Interviewer: Which surface does this minibinder cover on its target, a bacterial YbgC/FadM family acyl-CoA thioesterase?

The target sequence is: MENRLAVKVYYEDTDALGVVYYANYLKYFERSRTELIAGMGKTVREWNEDGYNFVVVKMTIKFHQPGKLGDECEVRTKIVPGSDYKLKMHQRLYRGEQLLTEADVHIACLDEDLTIRELPEMLVVWDDD

The starting binder is: NIVLDAVEAILDFLLPDYSGEPMTITIELDFDAASDEPSFVLLAVERDGGVTTVPFEFNLGDGRRVDVRITIEN

Designer: It covers an exposed strand edge, target V55 to F63, plus a neighboring helix and loops. The binder's first strand pairs with that edge, while its helix rests against target L26 and K27. All structures and binding effects here are a prediction model's judgments, not measurements.

Interviewer: With the starting binder as the reference, what does I27W do?

Designer: Binder I27, in the first strand, shares a backbone hydrogen bond with target M59. The variant is inferior by the score. It has no reliable placement, perhaps because tryptophan is too bulky beside the paired strands.

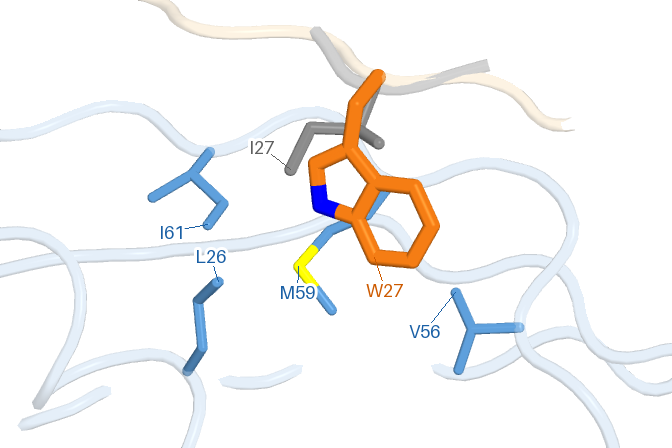
Binder I27W is shown with the old side chain gray, the new one orange, and target L26, V56, M59 and I61 blue. In every panel, a dashed line is a polar contact in that particular model; some don't hold up in repeat predictions, and the text doesn't count them.

Interviewer: What about Y18F with M23Y?

Designer: Binder loop residue Y18 touches target V19, Y22, F63 and P66. Binder M23, in the first strand, lies against target Y22 and F63 and pairs with the latter's backbone. The combination is computed to be unfavorable. Its pose is uncertain, so I cannot separate the changes.

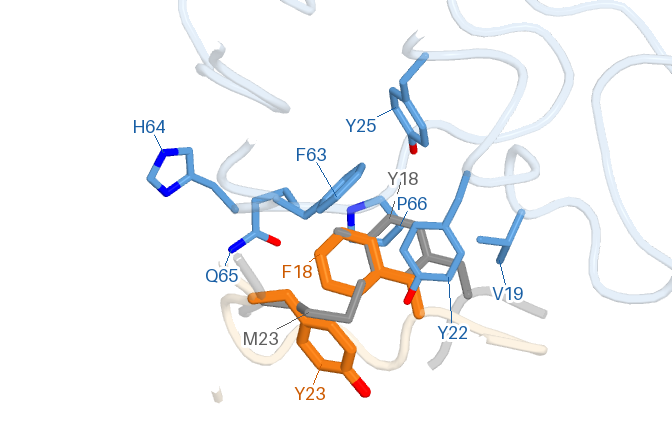
Y18F and M23Y appear near target V19, Y22, F63 and P66.

Interviewer: And I25W?

Designer: Binder I25 pairs with the backbone of target I61 and rests on target F63. This change is expected to hurt. No dependable pose emerges; the large ring may fit poorly where isoleucine sits.

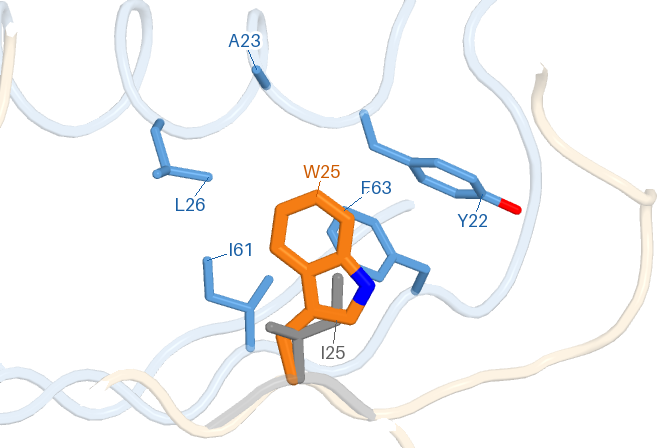
I25W is shown with target Y22, I61 and F63.

Interviewer: What happens with N74Q?

Designer: N74 ends the binder and has no stable target contact. The variant is superior by the score and becomes the reference. Glutamine makes no lasting contact either, and binder Y18 loses target F63, so the contacts do not explain the gain.

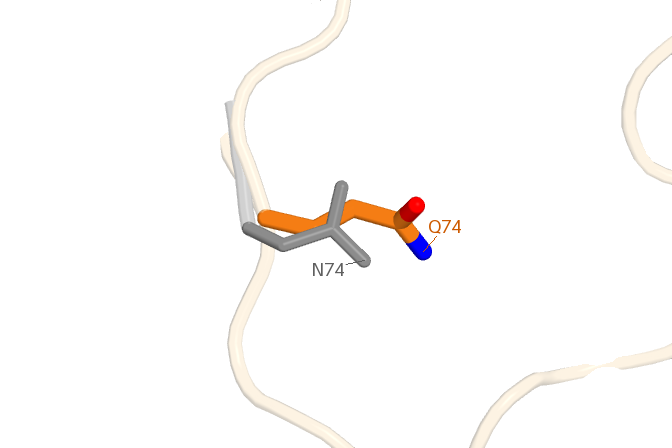
N74Q is shown with no target residue close enough to draw.

Interviewer: How about E8M with F31Y?

Designer: Binder helix residue E8 touches target A23 and forms a salt bridge with K27; binder strand residue F31 meets target V55 and V57. The pair is computed to be favorable and carries forward. M8 keeps the packing without the salt bridge, while Y31 keeps target V55 and hydrogen-bonds to the V56 backbone. Binder L4 and L29 also gain packing. Either the added hydroxyl or a snugger helix could contribute.

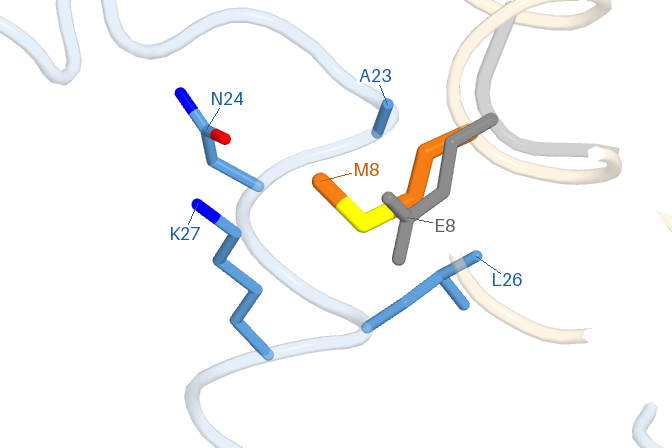
E8M appears beside target A23, N24, L26 and K27.

Interviewer: And D12F together with I27W?

Designer: Binder D12, in the helix, grazes target Y21 and A23, while I27 pairs with target M59. This variant is far inferior by the score and cannot be placed reliably. Tryptophan may again crowd the strand, though phenylalanine's share is unknown.

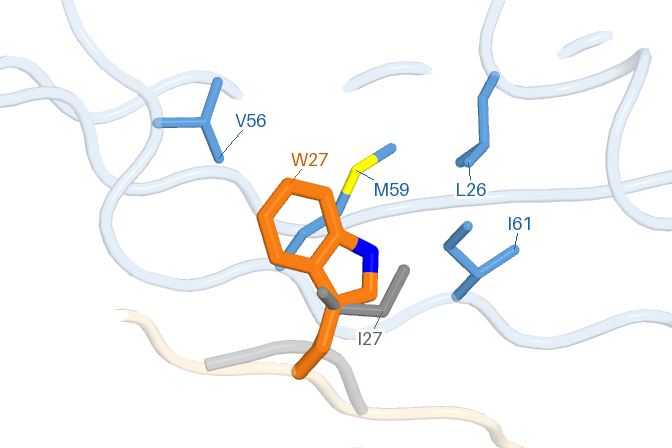
I27W is shown among target L26, V56, M59 and I61.

Interviewer: What does M23Q do?

Designer: Binder M23 lies against the rings of target Y22 and F63. The change is expected to hurt. Glutamine keeps the backbone bond to F63 but loses that packing, and binder S19 loses its hydrogen bonds to target Y22. This aromatic patch seems to prefer methionine's flexible, nonpolar chain.

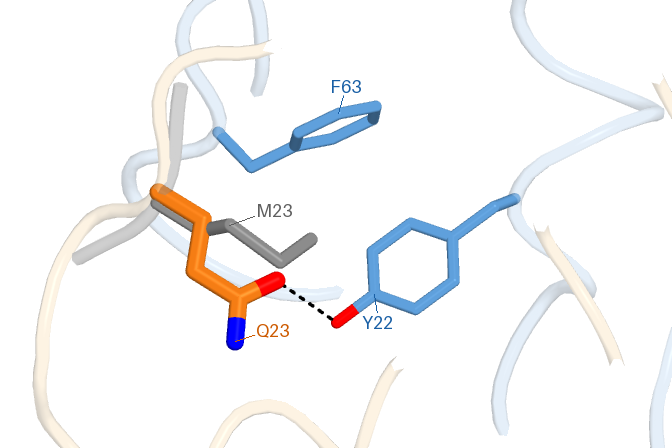
M23Q appears with target Y22 and F63.

Interviewer: What about D17H with R64Y?

Designer: Binder loop residue D17 sits near the like charge of target D15, and binder R64, in the fifth strand, touches target L114. Together the changes are computed to be unfavorable. H17 hydrogen-bonds to D15 and Y64 retains L114, but binder Y18 loses target V19 and binder S19 loses its backbone bond to target Y22. Loop rearrangement may outweigh the relief from repulsion.

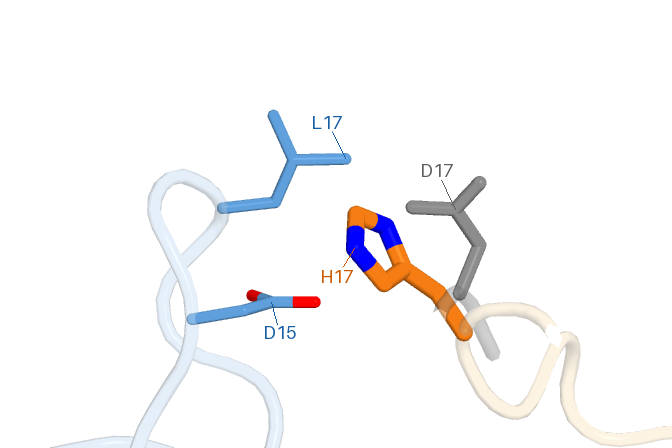
D17H is shown beside target D15 and L17.

Interviewer: And I25Q with E28D?

Designer: On the binder's first strand, I25 contacts target I61 and F63, and E28 leans on target K58. The pair is expected to hurt greatly. No trustworthy pose remains. A polar amide plausibly suits F63 poorly, though the shorter acid could also matter.

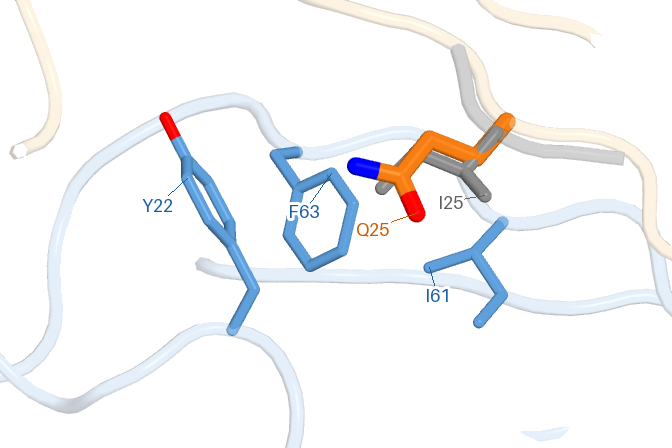
I25Q appears near target Y22, I61 and F63.

Interviewer: How does I25N with L29Q fare?

Designer: Binder I25 rests on target F63, while binder L29 touches target V56 and V57 and pairs with the V57 backbone. The result is far inferior by the score. Its placement is unresolved, and I suspect these polar side chains remove hydrophobic support for the strand pairing.

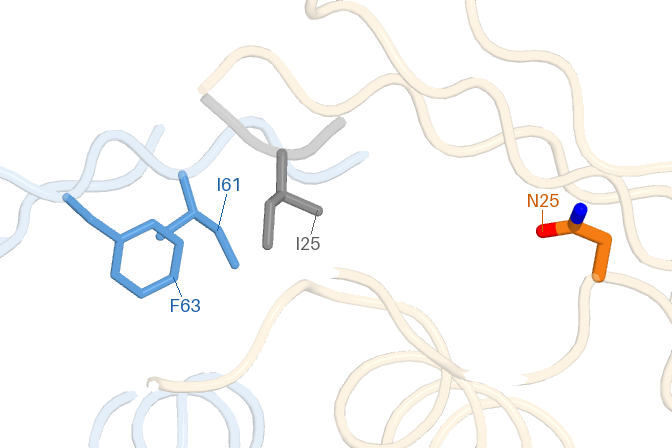
I25N, with the variant laid onto the earlier design's pose, is shown by target I61 and F63.

Interviewer: What about Y31L with A33N?

Designer: Binder Y31 touches target V55 and bonds to the V56 backbone; A33, ending that binder strand, brushes target L114. The variant is computed to be unfavorable. L31 meets target L110 instead, N33 holds no stable contact, and binder L29 loses V56. Losing tyrosine's hydrogen bond is a plausible cause.

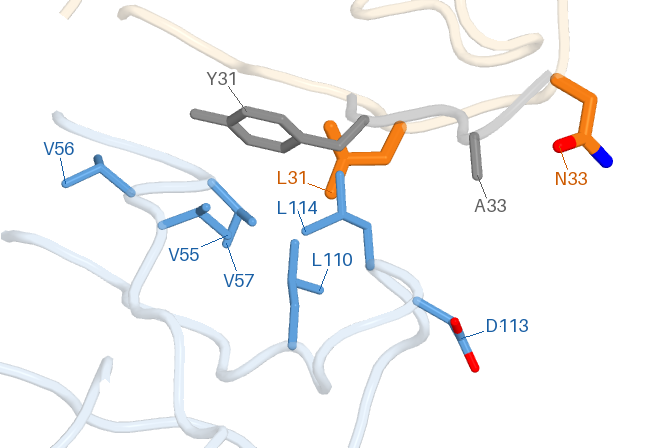
Y31L and A33N appear with target V55, V56, L110 and L114.

Interviewer: And I27Q with R64F?

Designer: Binder I27 pairs with target M59, and binder R64 rests against target L114. These changes are computed to be strongly unfavorable, leaving no reliable pose. Isoleucine favors strand geometry, which may explain its edge over both glutamine and tryptophan, but R64F clouds that reading.

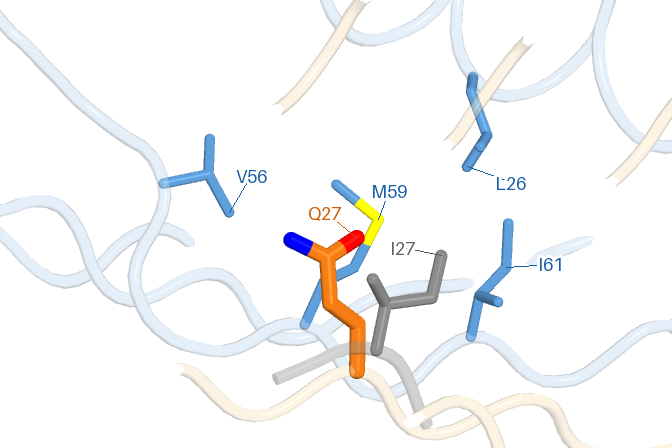
I27Q is shown near target L26, V56, M59 and I61.

Interviewer: What happens with A33K and A34S?

Designer: Binder A33 only skims target L114, and A34, in the following loop, has no persistent contact. The pair is expected to help and joins the reference. K33 hydrogen-bonds to target T115, while S34 finds no steady partner. Lysine's reach may be responsible, although neither change appears alone.

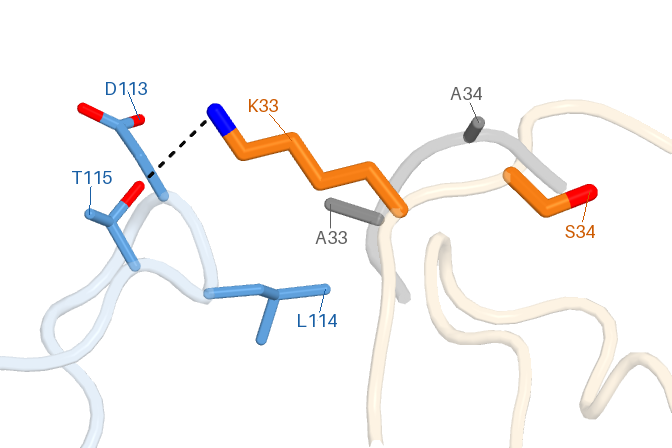
A33K and A34S appear beside target D113, L114 and T115.

Interviewer: How about G63R?

Designer: Binder G63 sits in a loop, just grazing target L114. The variant is far inferior by the score. Arginine gains no stable contact, and the binder helix shifts its contacts: D12 engages target Y21 through A23, while L4 loses target E30 and L11 loses target A23 and L26. The loop may need glycine's small size or backbone freedom.

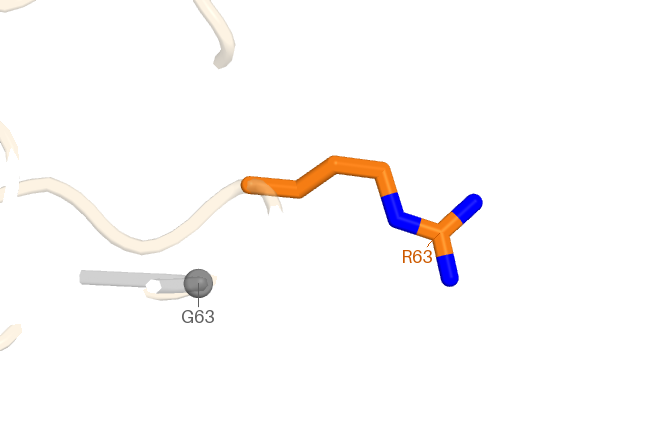
G63R is shown with the old binder laid onto the new pose and no target residue near enough to draw.

Interviewer: And Y18F with L29V?

Designer: Binder Y18 touches target V19 and P66, and binder L29 covers target V56 and V57. The combination is expected to hurt. F18 now meets target Y22, F63, Q65 and P66, V29 keeps V57 but loses V56, and binder S19 no longer bonds to Y22. Either a shifted loop or valine's shorter reach could be the cost.

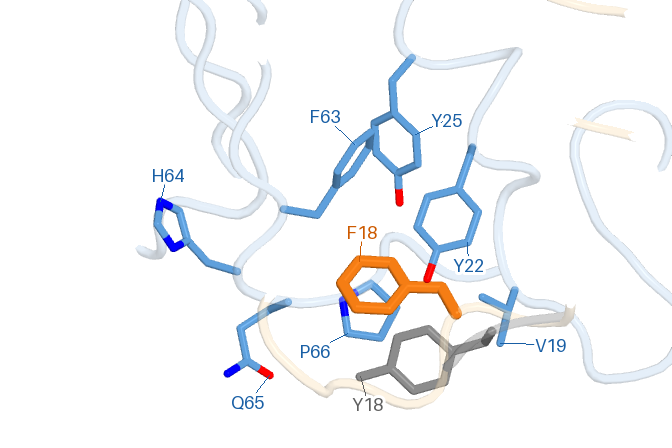
Y18F appears among target V19, Y22, F63, Q65 and P66.

Interviewer: What about S19I with D32F?

Designer: Binder loop residue S19 hydrogen-bonds to target Y22 through backbone and side chain; binder strand residue D32 has no steady contact. This variant is superior by the score and becomes the reference. I19 keeps the backbone bond, and F32 brushes target L114. Binder T26 gains target K58, Y31 gains target L110, and K33 trades target T115 for a salt bridge with D113. The strand may sit better, but neither change can take sole credit.

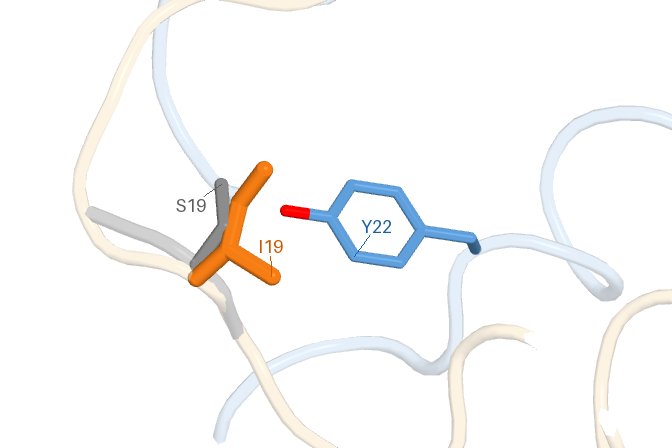
S19I is shown beside target Y22.

Interviewer: Which design comes out best overall?

Designer: That reference, carrying E8M, S19I, F31Y, D32F, A33K, A34S and N74Q. It is far superior to the start by the score, with a confidently predicted interface.

Its sequence is: NIVLDAVMAILDFLLPDYIGEPMTITIELDYFKSSDEPSFVLLAVERDGGVTTVPFEFNLGDGRRVDVRITIEQ

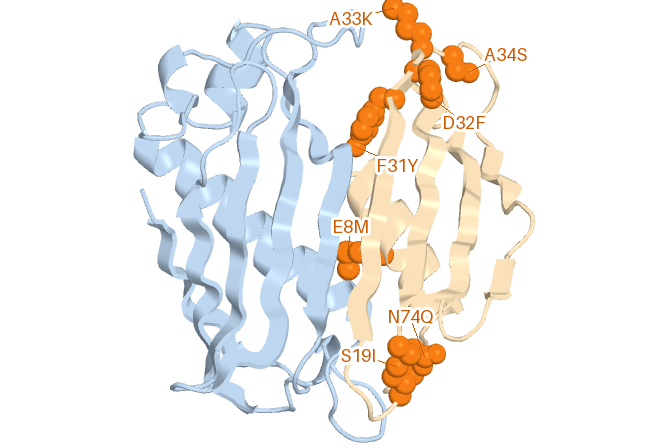
The whole final complex shows the target in pale blue, the binder in pale orange, and side chains that differ from the start as orange spheres.

Interviewer: So what does this target want from a binder?

Designer: The predictions favor a strand whose positions 23, 25, 27 and 29 pair with the backbone of target F63, I61, M59 and V57. They prefer medium-sized nonpolar side chains there: methionine, isoleucine, isoleucine and leucine, respectively. Alongside, binder L4, M8 and L11 cover the target helix, binder Y18 meets target V19 and P66, and the backbone at binder position 19 holds target Y22.

At the strand's far end, they favor designs with tyrosine at 31, bonding to the target V56 backbone, and lysine at 33, near target D113, though both arrive with partner changes. They disfavor tryptophan or polar amides in the strand's core, arginine in place of binder G63, and changes that cost the binder loop its backbone bond to target Y22.